Side-chain preferences of a minibinder against a putative pterin-4-alpha-carbinolamine dehydratase

A phenylalanine projects from a helix of the target, a putative pterin-4-alpha-carbinolamine dehydratase, into a largely nonpolar surface bordered by polar and charged residues. A 65-residue helical minibinder covers this surface, mainly with its second and third helices. All structures and binding effects described here are computed rather than measured, and they may be mistaken.

Target sequence: MIHKLTSEERSTQIGQLNGWQAARGRDAIQRQYQFADFNEAFGFMTRVAIKAQEMDHHPEWFNVYNKVEITLSTHEADGVTERDIKLARFIDEVAKSIQGA

Starting binder sequence: MTFREEILEVLRKLDEAKSADERNEAFKQMLEIYEREKEKNGGLSVSEFFHLVYDIIRDFFFFKQ

The predicted pose of the binder on its target:
């Protein structure tokens, strides 16, 4: 059973996610990533897509060249859930792996 | 090879990859598939591309079990 985080829970989890922000006017979290080039951004998106399908939980995202903007929310809960937080942590790990050599 | 067969091949390579070089080669193959699909459809965002791929990813994991 998927449960929407309370405002307090969401604020706590966002504070622990270094770099994610509450989306304006919506119960969602959002972050932008910038990579060296499109090839890196595409590889990043490929890794995220695979994990998203494993979780059966998919991001809303946009890509322009080396930039990827990701928004996470759980449609069936009409807000941010633990699934969004779990995926956000994975996405940060992938980005760190690619960028933090 | 069909689109599905090409995607499955890349997923297998990613699953079996043991180095960053092997993963990057598989990512390059995926990108080549994307560019062909984009040309074939007269345009295709990366987001739209992965919507085509999600069912194949699901099947890949299902058949691994």
């Amino acid at each position: 059973m998927i449960h929407k985080l309370t405002s307090e829970e969401r604020s706590t989890q966002i504070g622990q996610l270094n770099g994610w922000q509450a989306a304006r006017g919506r119960d969602a979290i959002q972050r932008q990533y910038q990579f060296a080039d499109f090839n890196e951004a595409f590889g990043f998106m490929t890794r995220v897509a695979i994990k998203a399908q494993e979780m059966d939980h998919h991001p809303e995202w946009f890509n322009v060249y080396n930039k990827v903007e990701i928004t996470l929310s759980t449609h069936e809960a009409d807000g941010v859930t633990e699934r969004d937080i779990k995926l956000a942590r994975f996405i940060d790990e992938v980005a760190k792996s690619i960028q933090g050599a | 090879m069909t689109f599905r067969e090409e995607i499955l091949e890349v997923l297998r390579k990613l699953d079996e990859a043991k180095s960053a070089d092997e993963r990057n080669e598989a990512f390059k193959q995926m990108l080549e598939i994307y560019e062909r699909e984009k040309e074939k459809n007269g345009g295709l965002s990366v987001s739209e591309f992965f919507h085509l791929v999600y069912d194949i990813i699901r099947d890949f994991f299902f058949f691994k079990q």

The phenylalanine is target F42, and around it gather binder M30, L31 and Y34 from the second helix and V46, F49 and F50 from the third. The third helix continues past target A49 and I50 to Q53 and E54. Each design is made from, and compared with, the parent, meaning the best design up to that point.

The L11→I mutation, in the binder's first helix, lowers predicted affinity. Leucine rests against target I50, whereas isoleucine makes no lasting contact, and binder L14 now meets I50 instead. The two side chains are isomers, so the loss probably reflects shape, with isoleucine branching closer to the backbone. The starting design remains the parent.

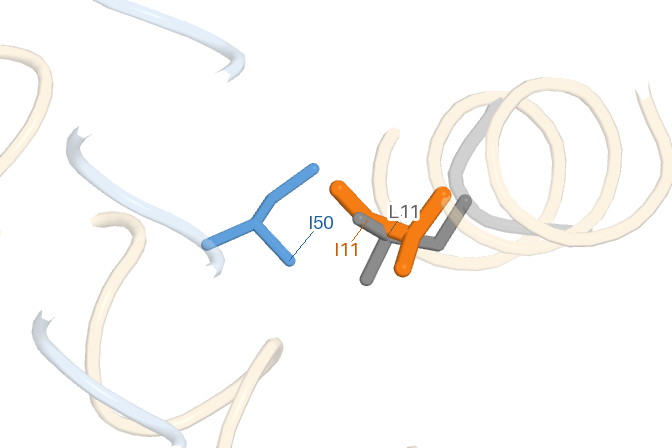
Binder L11→I beside target I50, with the old side chain in gray, the new one in orange and the target residue in blue. In every panel, a dashed line is a polar contact in that particular model; the discussion ignores those that don't recur across predictions.

With V46→K, early in the third helix, the design is far less likely to bind, by the model. Valine sits among target F38, F42 and M45, and with lysine the binder cannot be placed reliably. A long, charged side chain is presumably costly to bury in this nonpolar patch, and valine stays.

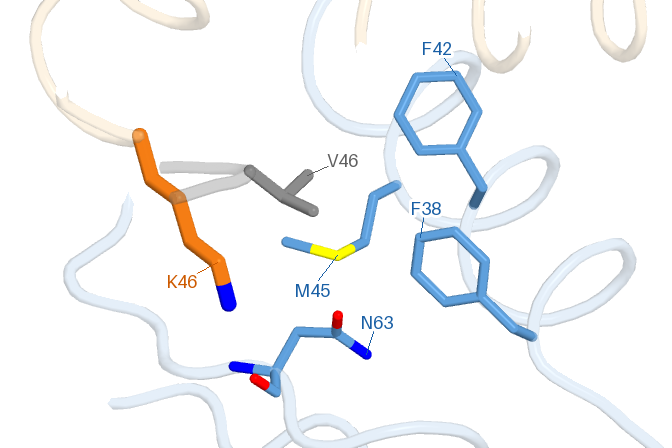
V46→K laid onto the parent's pose, with target F38, F42, M45 and N63.

In the second helix, M30→N gives a much poorer predicted binder and is discarded. Methionine lies against target F42 and T46. Asparagine still touches F42 and forms a hydrogen bond to T46, while binder L31 gains contact with target N39. These additions apparently fail to replace what the longer, nonpolar methionine provides.

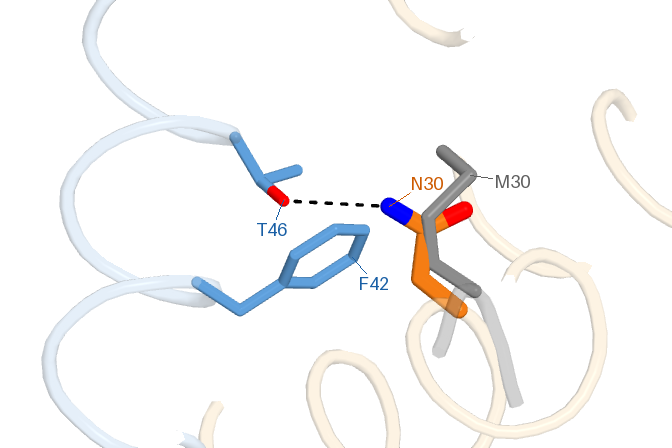
M30→N with target F42 and T46.

Near the end of the third helix, F61→L gives a better predicted binder and becomes the parent. Phenylalanine contacts target I50 and E54; leucine keeps only E54, but binder I57 now reaches target A49. The smaller side chain may let this end of the helix settle more comfortably, even at the price of a direct contact.

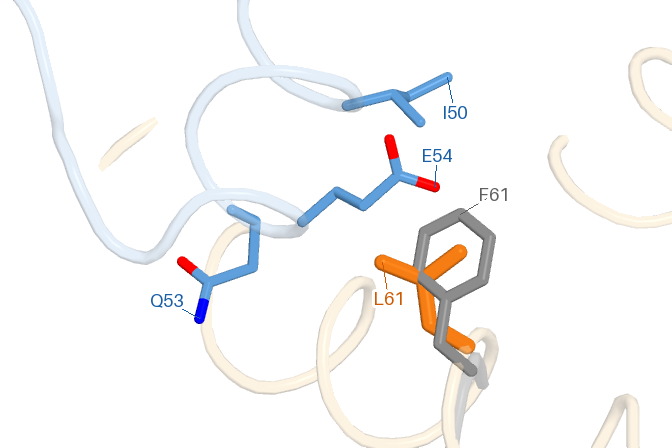
F61→L with target I50, Q53 and E54.

Predicted affinity falls sharply with Y34→K, so the parent is unchanged. The tyrosine of the second helix leans on target F38 and F42, and the lysine variant has no dependable bound arrangement. The likely cause is the exchange of a broad ring, well suited to two aromatic neighbors, for a flexible, charged chain.

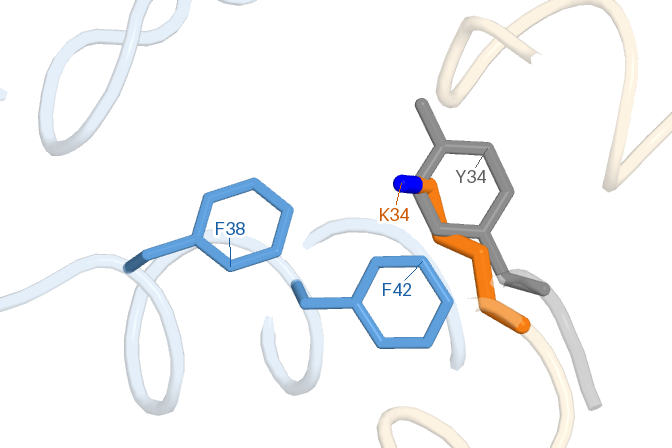
Y34→K with target F38 and F42.

The F50→L design has lower predicted affinity and is set aside. From the third helix, binder F50 spans target F42, M45, T46, A49 and W61, and leucine lets go of F42 and T46. Elsewhere, binder Y54 gains a backbone hydrogen bond with target Q53, while binder I57 loses target A49. Leucine preserves the nonpolar character but seems too small to fill this site.

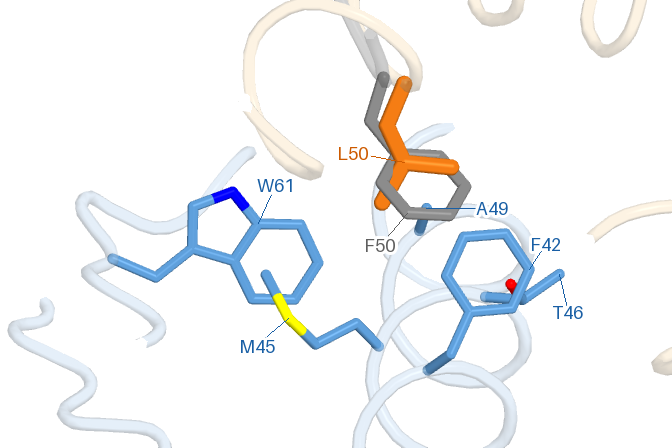
F50→L with target F42, M45, T46, A49 and W61.

V46→P makes binding less likely, by the model, and valine is again retained. Proline keeps the contacts with target F38, F42 and M45 and adds N63, so the contacts do not explain the decline. One possibility is that its ring constrains the backbone unfavorably near the start of the helix.

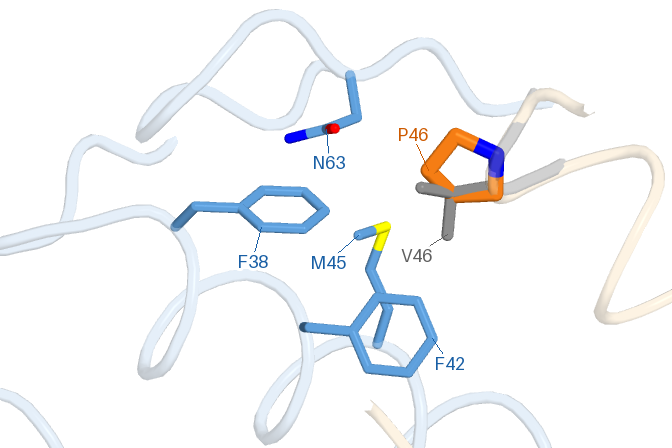
V46→P with target F38, F42, M45 and N63.

The F50→S mutation yields a far poorer predicted binder and is not kept. Where phenylalanine bridges the target's helix and the strand bearing W61, serine leaves the model without a convincing complex. A small polar group probably leaves this hydrophobic site unfilled, a more severe version of the shortfall inferred for leucine.

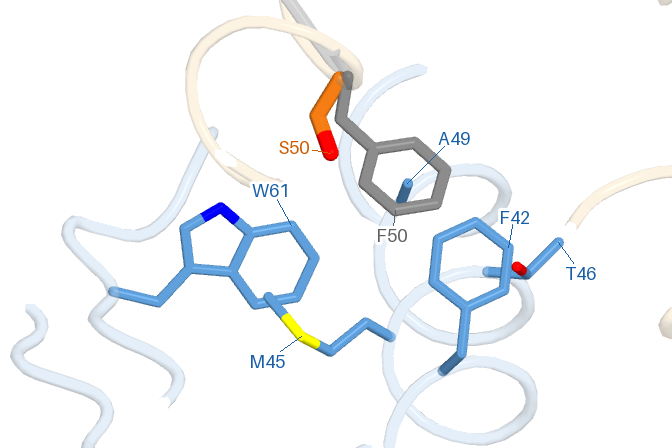
F50→S laid onto the parent's pose, with target F42, M45, T46, A49 and W61.

F27→D, in the second helix, leaves predicted affinity about the same, and the parent stands. Phenylalanine lies across target G43, T46 and R47. Aspartate gives up that packing for a salt bridge with R47, and binder Y54 gains a backbone hydrogen bond with target Q53. The polar gains and the lost packing appear roughly to cancel.

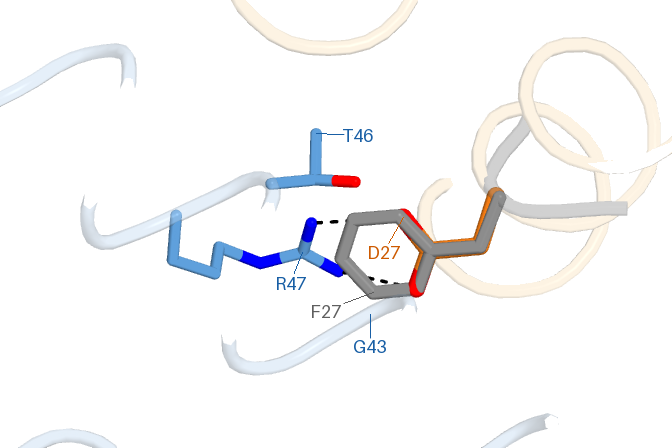
F27→D with target G43, T46 and R47.

The design carrying M30→D is a poorer predicted binder, so methionine remains. Like asparagine, aspartate keeps the contact with target F42 and forms a hydrogen bond to T46. Both results suggest that a short polar side chain is ill suited beside F42, although the contacts do not show why the charged one suffers less.

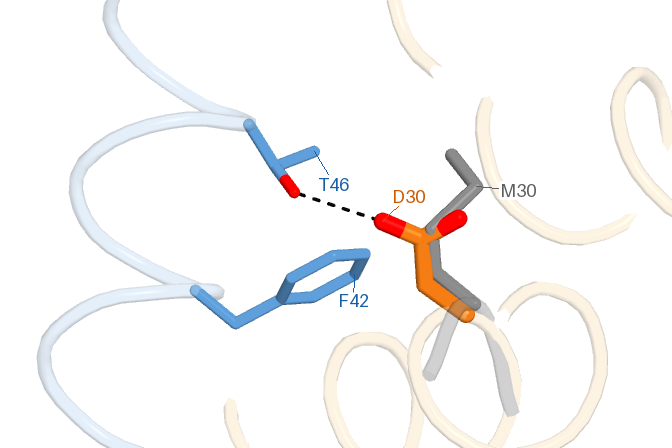
M30→D with target F42 and T46.

With F27→E, predicted affinity is higher, and the mutation joins L61 in the parent. Glutamate loses the ring's contact with target T46 but still lies against G43 and R47, and it forms a salt bridge with R47. It is one methylene longer than aspartate, which plausibly allows it to pair the charges while preserving packing that aspartate gives up.

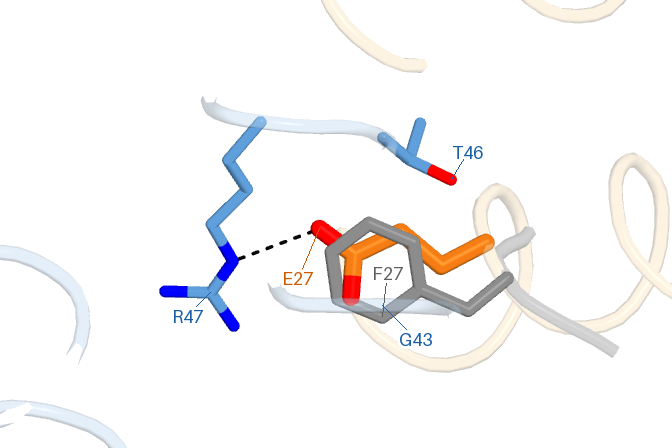
F27→E with target G43, T46 and R47.

By the model, the F50→W design is less likely to bind, and it is dropped. Tryptophan touches the same target residues as phenylalanine: F42, M45, T46, A49 and W61. Nearby, target T46 loses binder M30 and meets binder E27 instead. This shift suggests that the larger ring disturbs the neighboring fit, and that the site has an upper size limit as well as a lower one.

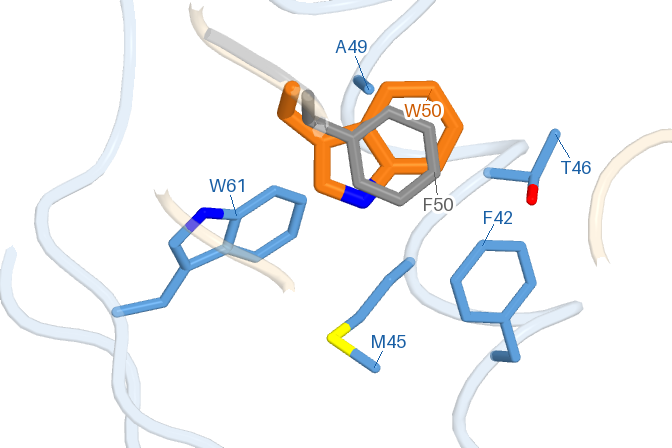
F50→W with target F42, M45, T46, A49 and W61.

K64→R makes no appreciable difference to predicted affinity and is not adopted. The position lies in the binder's terminal loop, where neither lysine nor arginine holds a steady contact with the target. Little change is expected from exchanging one positive side chain for another away from the interface.

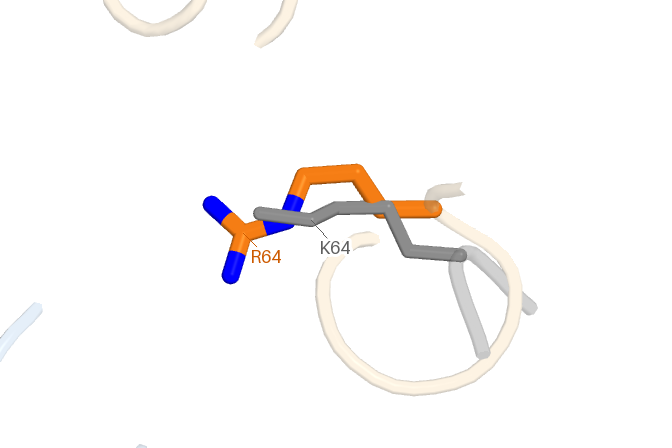
K64→R, with no target residue near enough to be drawn.

The combination Y34→D + Y54→L produces a much poorer predicted binder, and both tyrosines stay. In the parent, binder Y34 covers target F38 and F42, while binder Y54, on the third helix, meets target A49, Q53 and H58. The variant cannot be positioned with confidence. A charge beside the aromatic patch may be harmful, as it seems to be in Y34→K, but this design cannot separate the effects of its two mutations.

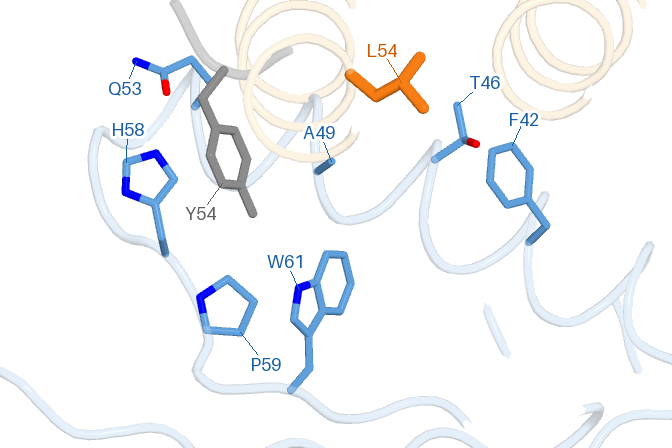
Y54→L, with the variant laid onto the parent's pose, among target residues including A49, Q53 and H58.

Predicted affinity is essentially unchanged by R23→K, in the second helix, and arginine is kept. Both side chains touch target R47 and hold a positive charge close to it. Any repulsion between the like charges presumably persists, so the design says little about what removing the charge would do.

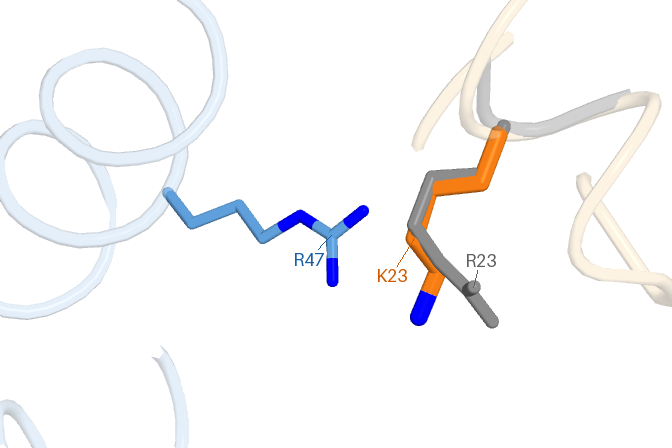
R23→K with target R47.

Together, S47→P + R58→K in the third helix raise predicted affinity, and both are carried forward. Binder S47 only grazes target W61, whereas proline rests against both M45 and W61. At binder position 58, lysine contacts target Q53 just as arginine does. The added nonpolar packing is a plausible source of the gain, and proline is often tolerated in a helix's first turn. However, proline at binder position 46 also adds a contact without benefit, and neither of the present mutations is tested alone, so the credit belongs to the pair.

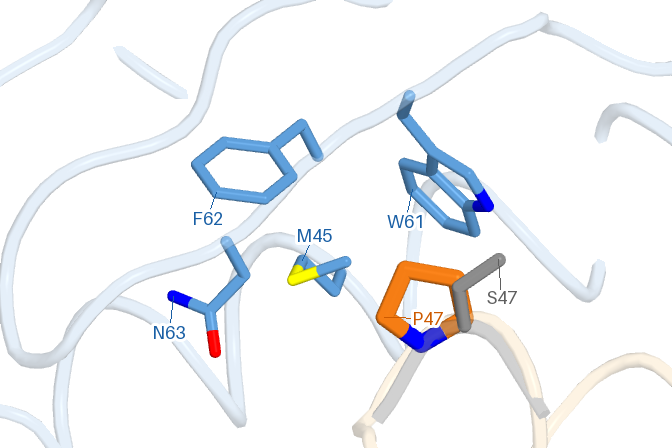
S47→P with target M45, W61, F62 and N63.

The best design overall therefore carries F27→E + S47→P + R58→K + F61→L. It is a far better predicted binder than the starting design, and its interface is modelled with confidence.

Final binder sequence: MTFREEILEVLRKLDEAKSADERNEAEKQMLEIYEREKEKNGGLSVPEFFHLVYDIIKDFLFFKQ

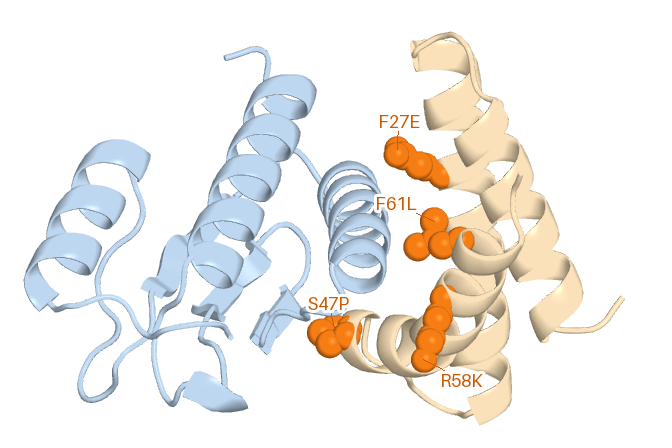
The whole final complex, with the target in pale blue, the binder in pale orange and the side chains that differ from the start as orange spheres.

The predictions favor a binder that presents a closely fitted nonpolar face to target F38, F42, M45 and W61. Binder positions 30, 34, 46 and 50 carry this core, supported by contacts from L31 and F49. Among the side chains tried, position 50 does best with phenylalanine, neither smaller nor larger, while position 30 prefers methionine, 34 tyrosine and 46 valine. Farther along, binder L11 and I57 cover target I50, with leucine preferred to isoleucine at position 11, and binder Y54 reaches target Q53 and H58.

Around that core, the predictions favor glutamate at binder position 27, long enough both to lie against target R47 and to pair with its charge, leucine over phenylalanine at 61, and proline at 47 together with lysine at 58. Exchanging lysine and arginine at 23 or 64 offers little. Above all, they argue against polar or charged replacements in the core, even where these add a hydrogen bond.